# Engineering a nanobody against a DUF86 domain-containing protein from Bacillota

Target sequence: MDIRNRDINIIKRIIEYCNEINETVKYFGDDLDKFKLNNIYRNAVSMCILQIGELTGSLSEEFMDVHNNIPWRNIKGMRNIMAHKYGNIDKMVVWEAVKYDIPSLKNNCVKIIDGASEIEDK

Starting nanobody, numbered sequentially along the chain: EVQLVESGGGLVQAGESLRLSCAASGSISPNNPIGWYRQPPGKQREGVAAIFRGGRKFYAESVKGRFAISKANAKNTVYLQMNSLRPEDTAVYYCKVFDDPELYWGQGTQVTVSS

Structure prediction before any mutation:
Amino acid sequence: MDIRNRDINIIKRIIEYCNEINETVKYFGDDLDKFKLNNIYRNAVSMCILQIGELTGSLSEEFMDVHNNIPWRNIKGMRNIMAHKYGNIDKMVVWEAVKYDIPSLKNNCVKIIDGASEIEDK
Amino acid sequence: EVQLVESGGGLVQAGESLRLSCAASGSISPNNPIGWYRQPPGKQREGVAAIFRGGRKFYAESVKGRFAISKANAKNTVYLQMNSLRPEDTAVYYCKVFDDPELYWGQGTQVTVSS
Repeated sequence: MDIRNRDINIIKRIIEYCNEINETVKYFGDDLDKFKLNNIYRNAVSMCILQIGELTGSLSEEFMDVHNNIPWRNIKGMRNIMAHKYGNIDKMVVWEAVKYDIPSLKNNCVKIIDGASEIEDK
Repeated sequence: EVQLVESGGGLVQAGESLRLSCAASGSISPNNPIGWYRQPPGKQREGVAAIFRGGRKFYAESVKGRFAISKANAKNTVYLQMNSLRPEDTAVYYCKVFDDPELYWGQGTQVTVSS
């Protein structure tokens, strides 16, 4: 598999984890208090965020340069928030990522996939 | 439509075990999130354990190492093996499934753990 196809497959896997976060929110509830009180909820979200960060770290530098509108460094850094933080402040930071950063990432990743399909066909 | 029926609750002594079952009356995907909640007397309902896609299992800290969730897809049944029960495990236990876009709850089964 060439490096372009590898990067695209990574993007597809990132989208899948974004979708799993959405499913987790629907299962447990779109409610900050529920997120703060339920470690199952937080652990399920955390696993997806860690996978997204790991996958982002596997993207080629060329691919990230082409798509530099996406804050790849910040996305990779999300996994560090999960590993270090204790208490309510950390939970709120993760919740904001779930509510705002994950939807934005998914939208940008979908645009990459749609754009790659158009280029491939031409 | 999915209907969920919990069973296996009862009165037990501290240190004993129970196995709860949740039978689903409709076809559910092996990937549908499904799990157990409990409501202790006078408290809010809290999560106990869940199985997500890929067979990934998650547990509340208070039950980790004592409870085990499992699923028999051929029987449309989810189990909660509860070992080393404590009086604070006393609650009504509920099964919950997400079958996008709907959430379904069971009616609950009482577990009472005496000293």

All structures here were modeled, and every effect on binding is a prediction drawn from them, not a measurement.

## 1. Ala50→Tyr

The Ala50→Tyr change was expected to hurt binding severely relative to the parent, at this stage the starting nanobody. In the parent, Ala50 of CDR2 only grazed the target's Ile40. The mutant could not be placed reliably on the target. A light contact need not mean spare room, and the tyrosine ring was probably too large for this site.

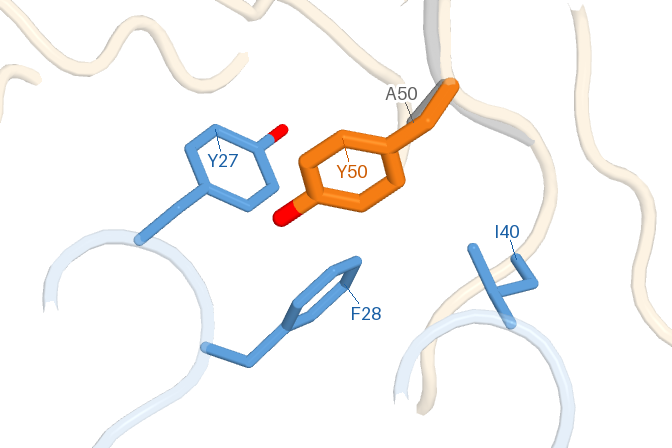
Ala50→Tyr laid onto the parent's pose near target Tyr27, Phe28 and Ile40, with the old side chain gray, the new one orange and target residues blue. In every panel, a dashed line is a polar contact in that particular model; a bond that most other predictions lack is treated as absent in the text.

## 2. Pro33→Trp

Pro33→Trp was predicted to be very damaging. The compact proline in CDR1 had rested against the target's Glu23 and Tyr27, whereas the tryptophan mutant had no dependable binding geometry. The large indole may have been unable to fit the surface that proline covered.

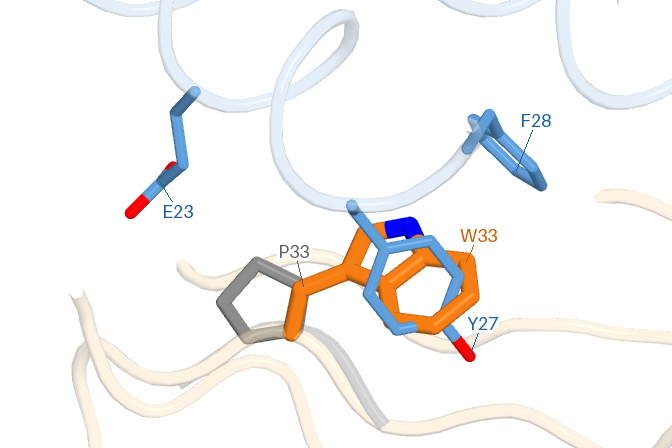
Pro33→Trp laid onto the parent's pose, with target Glu23, Tyr27 and Phe28.

## 3. Arg53→Ser

For Arg53→Ser, the predicted effect was strongly negative. This CDR2 arginine had lain against the target's Glu20 and formed a salt bridge with Glu23. Serine has neither the reach nor the charge to do the same, which plausibly explains why no convincing complex emerged.

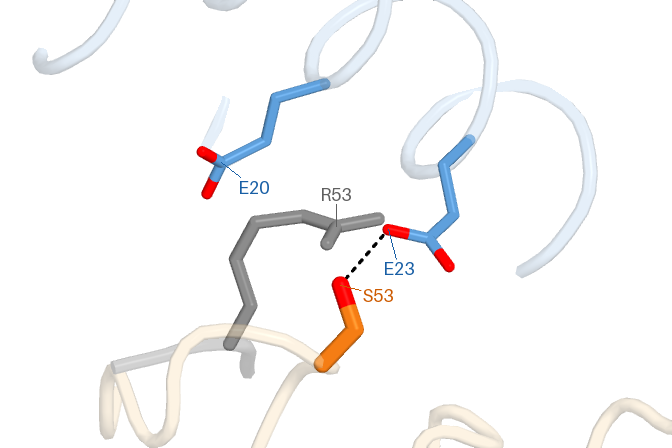
Arg53→Ser beside target Glu20 and Glu23.

## 4. Arg56→His

The Arg56→His mutant was expected to be a stronger binder, and it became the parent. Arg56, also in CDR2, had paired with the target's Glu20 and leaned on Met47. Histidine gave up the salt bridge but kept the methionine contact. The contacts alone do not explain the gain, although a compact ring may cost less to immobilize against Met47 than a long, flexible arginine.

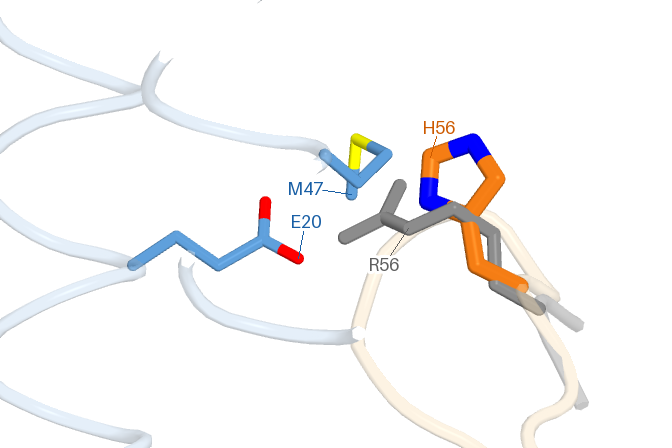
Arg56→His with target Glu20 and Met47.

## 5. Arg53→Ser

Made again in the His56 parent, Arg53→Ser was expected to hurt. The salt bridge to the target's Glu23 dwindled to a marginal touch, and the binder's Phe98 lost its packing against Glu23 and Tyr27. Arg53 therefore seemed both to complement an acidic residue and to help keep CDR3 seated. His56 and Arg53 were carried forward.

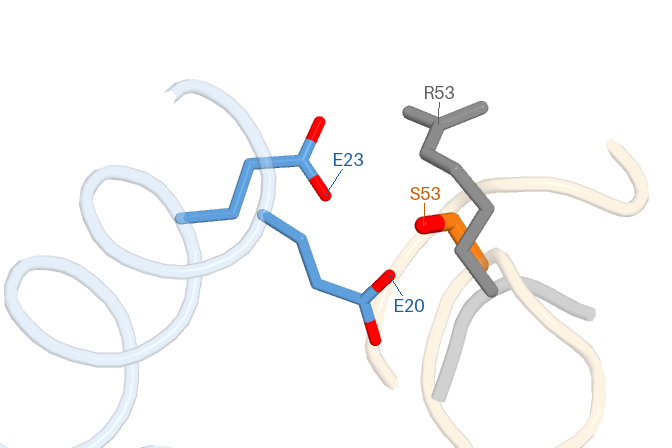
Arg53→Ser in the His56 parent, with target Glu20 and Glu23.

## 6. Pro33→Ser

The Pro33→Ser mutant was expected to be a much weaker binder. Proline's packing on the target's Glu23 and Tyr27 gave way to a model with no settled arrangement. Since small, polar serine fared as poorly as bulky tryptophan, the position probably needed a nonpolar side chain of moderate size.

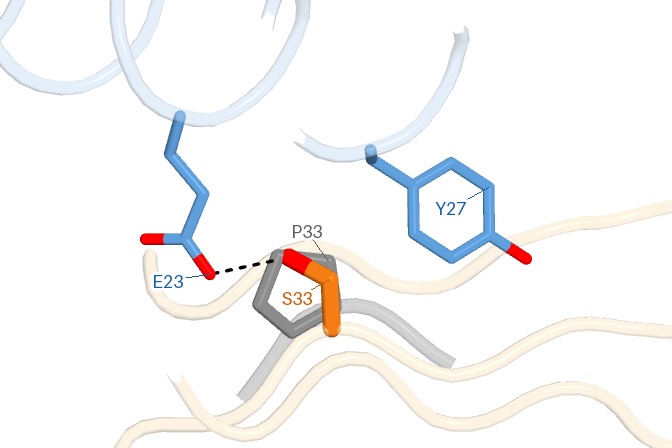
Pro33→Ser next to target Glu23 and Tyr27.

## 7. Phe58→Asn

Phe58→Asn had a strongly negative predicted effect. In the parent, this CDR2 ring covered a largely nonpolar helical patch made of the target's Ile40, Asn43, Ala44 and Met47. The mutant's position on the target was uncertain. A short amide would bury much less of that patch and bring polar atoms to a surface with little to offer them.

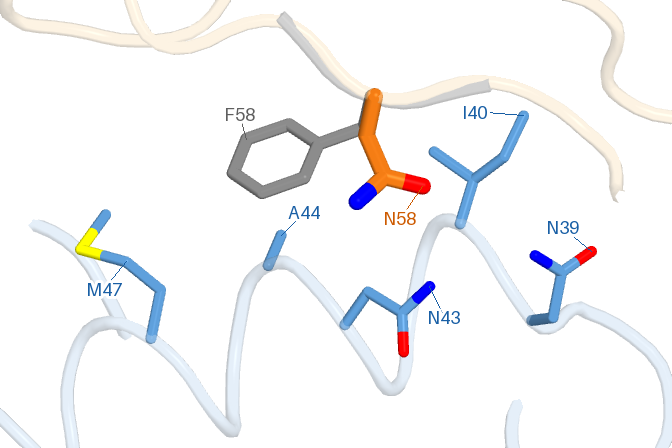
Phe58→Asn laid onto the parent's pose, with target Asn39, Ile40, Asn43, Ala44 and Met47.

## 8. Phe58→Tyr

Phe58→Tyr was predicted to be highly damaging. The tyrosine still lay against the target's Ile40, Asn43 and Ala44, but the contact with Met47 was gone. Its hydroxyl may have shifted the ring or been costly to bury. Together with the asparagine mutant, this suggested that the patch favored an entirely nonpolar ring.

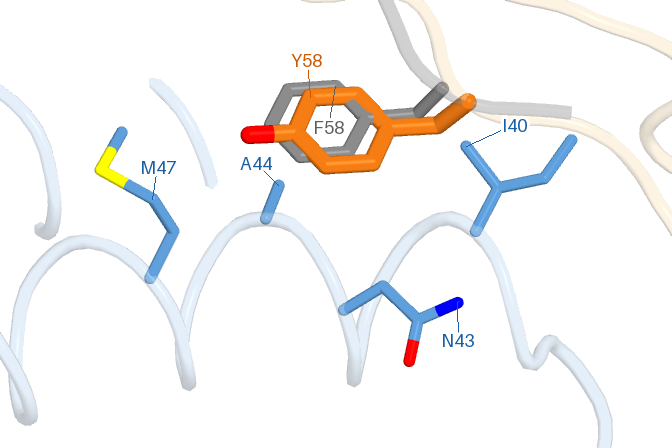
Phe58→Tyr against target Ile40, Asn43, Ala44 and Met47.

## 9. Arg53→Leu/Tyr59→Phe/Phe98→Tyr

The combination Arg53→Leu/Tyr59→Phe/Phe98→Tyr was expected to hurt greatly. In the parent, Arg53 paired with the target's Glu23, the backbone of Tyr59 in CDR2 hydrogen-bonded to Asn39, and Phe98 in CDR3 rested on Glu23, Lys26 and Tyr27. The mutant yielded no trustworthy complex. Losing the charge at position 53 was a plausible cause, given the serine mutants, but the three effects could not be separated.

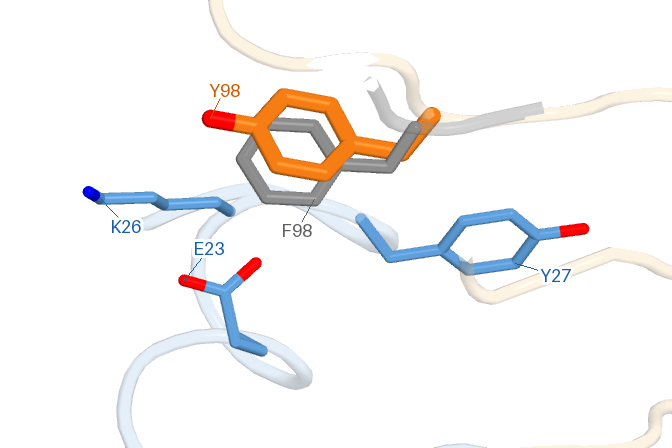
The Phe98→Tyr change with target Glu23, Lys26 and Tyr27.

## 10. Lys96→Tyr

With Lys96→Tyr, the nanobody was expected to bind far more weakly. Lys96, at the base of CDR3, had packed against the target's Tyr27 and hydrogen-bonded with it, through both its own backbone and that of the tyrosine. No clear binding mode remained. A rigid ring probably could not reproduce the fit of a slender chain tipped with an amino group.

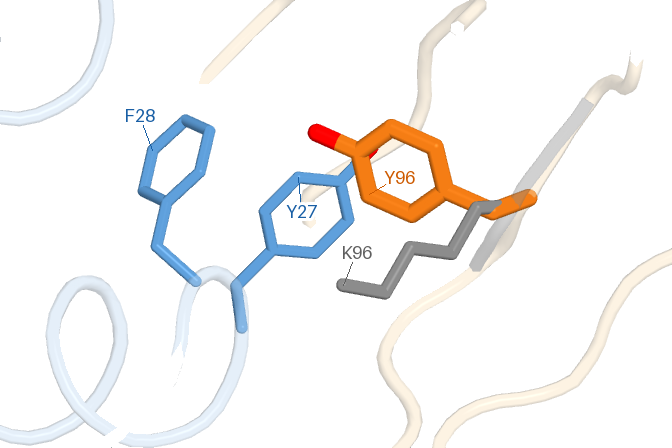
Lys96→Tyr laid onto the parent's pose near target Tyr27 and Phe28.

## 11. Pro33→Ala/Ile34→Pro/Leu103→Pro

The predicted effect of Pro33→Ala/Ile34→Pro/Leu103→Pro was sharply negative. All three original residues bordered the target's Tyr27: Pro33 and the CDR3 residue Leu103 packed on it, while Ile34 in CDR1 brushed it. The mutant could not be positioned with confidence. Alanine offers less packing surface, and each new proline removes a backbone NH and restricts the chain, so any of the changes could have contributed.

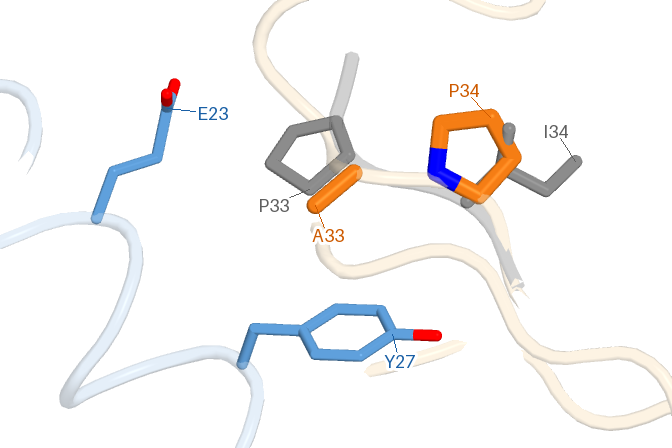
Pro33→Ala and Ile34→Pro laid onto the parent's pose, with target Glu23 and Tyr27.

## 12. Gly35→Val

Gly35→Val was expected to hurt badly. The backbone of this CDR1 glycine had hydrogen-bonded to the target's Tyr27, and the mutant's model was unreliable. Although valine has the same backbone groups, its branched side chain probably occupied space that the tyrosine needed for so close an approach.

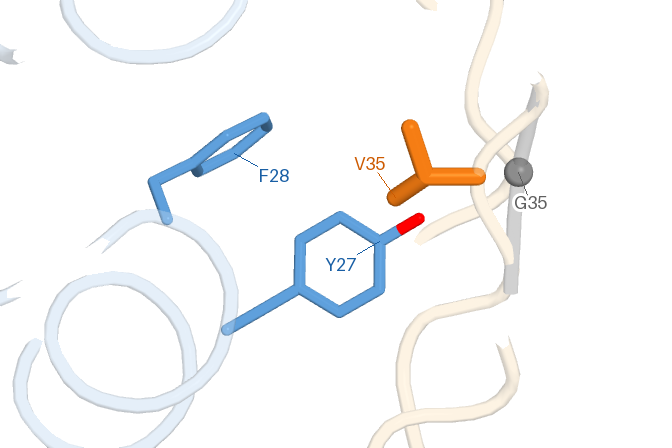
Gly35→Val laid onto the parent's pose beside target Tyr27 and Phe28.

## 13. Phe98→Leu

Phe98→Leu was predicted to be advantageous, and this mutant became the parent. Leucine preserved the packing on the target's Glu23, Lys26 and Tyr27. In addition, the binder's Arg53 now lay against Glu20, and its Asp100 against Lys26. The smaller hydrophobic side chain may have let the surrounding loops settle closer to the helix.

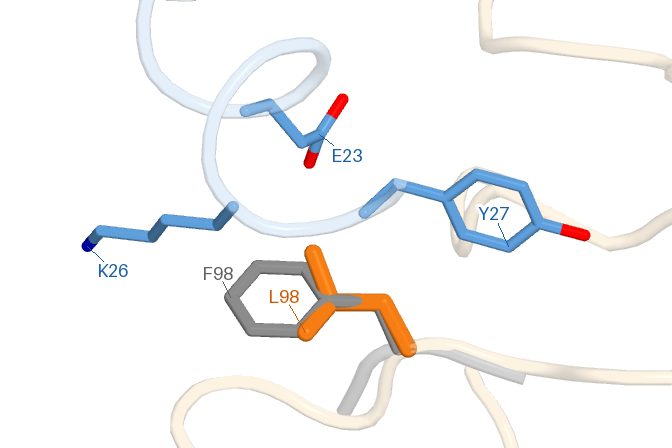
Phe98→Leu with target Glu23, Lys26 and Tyr27.

## 14. Asp100→Arg

The Asp100→Arg mutant was expected to be a far weaker binder. Asp100 in CDR3 had packed against the target's Lys26 and formed a salt bridge with it. The mutant bound in a different orientation, with Arg100 only skimming the target's Asn74. Reversing the charge would turn attraction to Lys26 into repulsion, which may have disfavored the original arrangement.

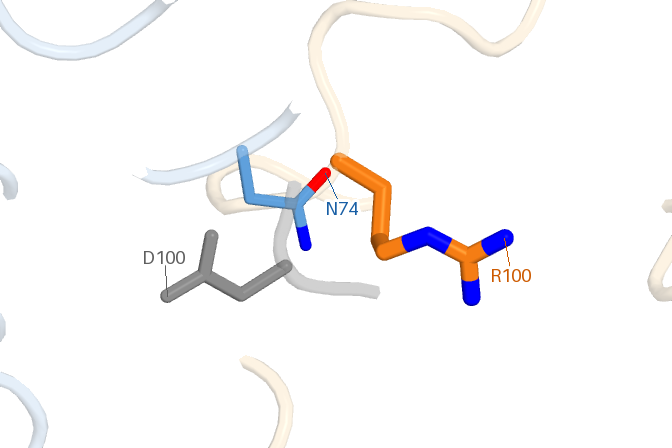
Asp100→Arg near target Asn74, with the parent laid onto the mutant's pose.

## 15. Pro30→Asn/Pro33→Ile/Ile34→Tyr

Together, the CDR1 changes Pro30→Asn/Pro33→Ile/Ile34→Tyr were expected to help, and all three were carried forward. Position 30 made no lasting target contact before or after. Ile33 took over proline's packing on the target's Glu23 and Tyr27, consistent with a preference for a medium nonpolar residue, while Tyr34 touched Tyr27 as lightly as isoleucine had.

The contact differences lay elsewhere. The binder's Asn32 now packed against Glu23 and hydrogen-bonded to it. Its Phe52 left Tyr27 and Phe28 and gained contact with Glu20, while its Arg53 stopped packing on Glu20. Removing two prolines may have allowed CDR1 to reshape, but no single change could be credited.

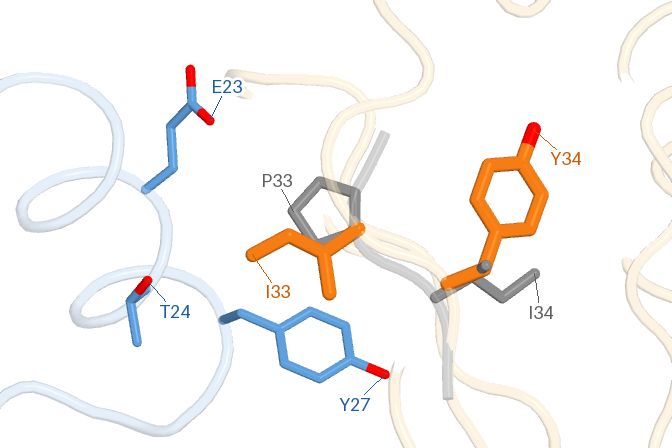
Pro33→Ile and Ile34→Tyr with target Glu23, Thr24 and Tyr27.

## 16. Gly54→Leu/Asp100→Arg/Leu103→Asn

Gly54→Leu/Asp100→Arg/Leu103→Asn was predicted to be very damaging. Leu54 in CDR2 reached the target's Tyr17, where glycine had made no stable contact. Asp100 had paired with Lys26 while lying near the like-charged Glu23; Arg100 reversed this, pairing with Glu23 while lying near Lys26. Asn103 exchanged leucine's packing on Tyr27 for hydrogen bonds to the backbone of Lys26 and Tyr27.

Elsewhere in the binder, Phe52 regained the target's Phe28 and Arg53 paired with Glu20, but Asn32 lost its hold on Glu23. The new contacts evidently did not compensate, though the cost could not be assigned to one change.

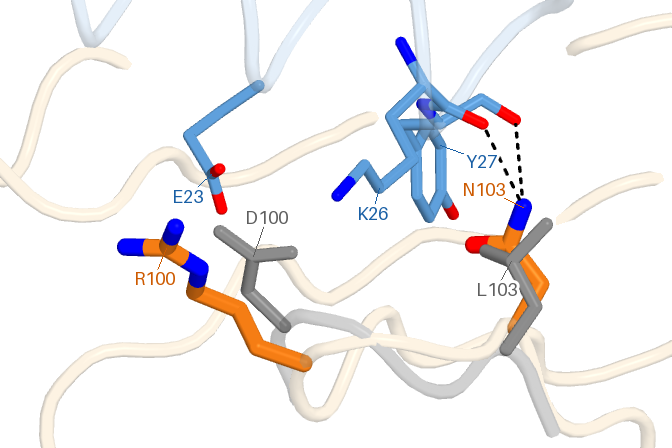
Asp100→Arg and Leu103→Asn with target Glu23, Lys26 and Tyr27.

## 17. Asp100→Arg

On its own in the same parent, Asp100→Arg had a strongly negative predicted effect. The salt bridge with the target's Lys26 was lost, and no credible complex took shape. Every mutant carrying Arg100 had fared poorly, suggesting that complementing Lys26 mattered more than relieving the repulsion from Glu23.

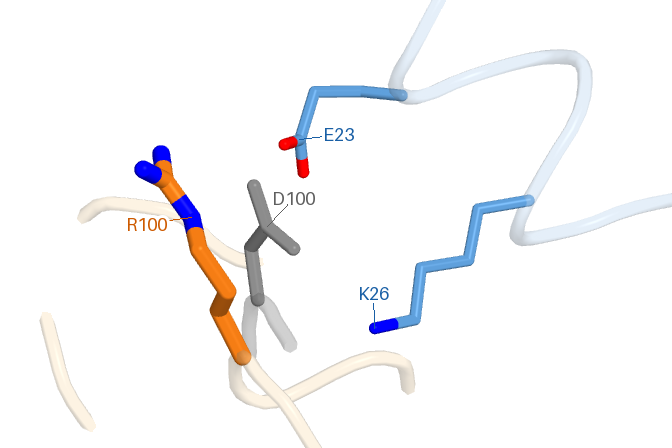
Asp100→Arg between target Glu23 and Lys26.

## 18. Asn32→Ala

The Asn32→Ala mutant was expected to be a weaker binder. This CDR1 asparagine had packed on the target's Glu23 and hydrogen-bonded to it, whereas alanine made no persistent contact. The binder's Leu103 also lost its packing on Tyr27, although its Phe52 picked up Phe28. The amide appeared to be a useful partner for the glutamate, and Asn32 was retained.

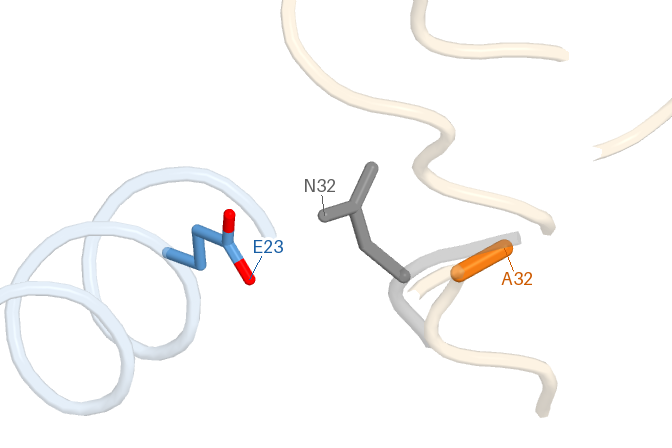
Asn32→Ala near target Glu23.

## The final design and the target's preferences

The best design was mutant 15, which carried Pro30→Asn/Pro33→Ile/Ile34→Tyr/Arg56→His/Phe98→Leu. It was expected to be a much stronger binder than the starting nanobody, and its interface was modeled with confidence.

Final sequence: EVQLVESGGGLVQAGESLRLSCAASGSISNNNIYGWYRQPPGKQREGVAAIFRGGHKFYAESVKGRFAISKANAKNTVYLQMNSLRPEDTAVYYCKVLDDPELYWGQGTQVTVSS

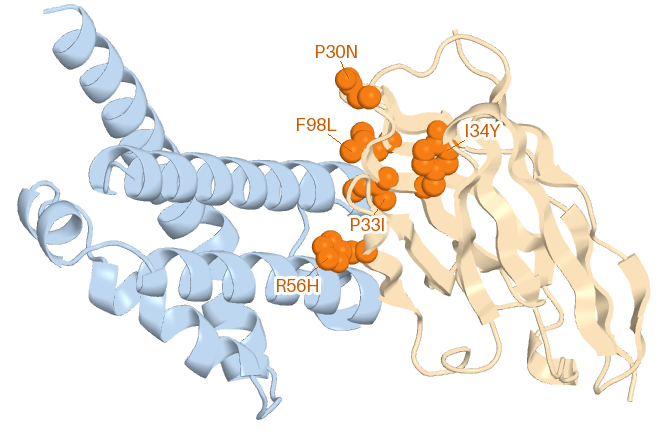
The final complex, with the target pale blue, the binder pale orange and side chains that differ from the start shown as orange spheres.

The predictions favored a close fit around the target's Tyr27. The binder supplied it with medium aliphatic side chains at Ile33, Leu98 and Leu103, the framework ring of Tyr37, and hydrogen bonds from Gly35 and Lys96. Next to it, the target's Glu23 favored the positive charge of Arg53 and the amide of Asn32, while its Lys26 favored the negative charge of Asp100.

On the neighboring helix, the target's patch from Ile40 to Met47 favored a plain phenyl ring at binder position 58, and histidine suited position 56 beside Met47 better than arginine did. The binder's Phe52 spanned target Glu20, Thr24 and Ala44, and its Tyr59 backbone held Asn39.

The predictions argued against added bulk at binder positions 35 and 50, a very large or small polar residue at 33, tyrosine at 96, polar groups at 58, loss of the charge at 53 and charge reversal at 100. Overall, they favored snug nonpolar packing on both helices, with polar partners kept in place for the target's Glu23 and Lys26.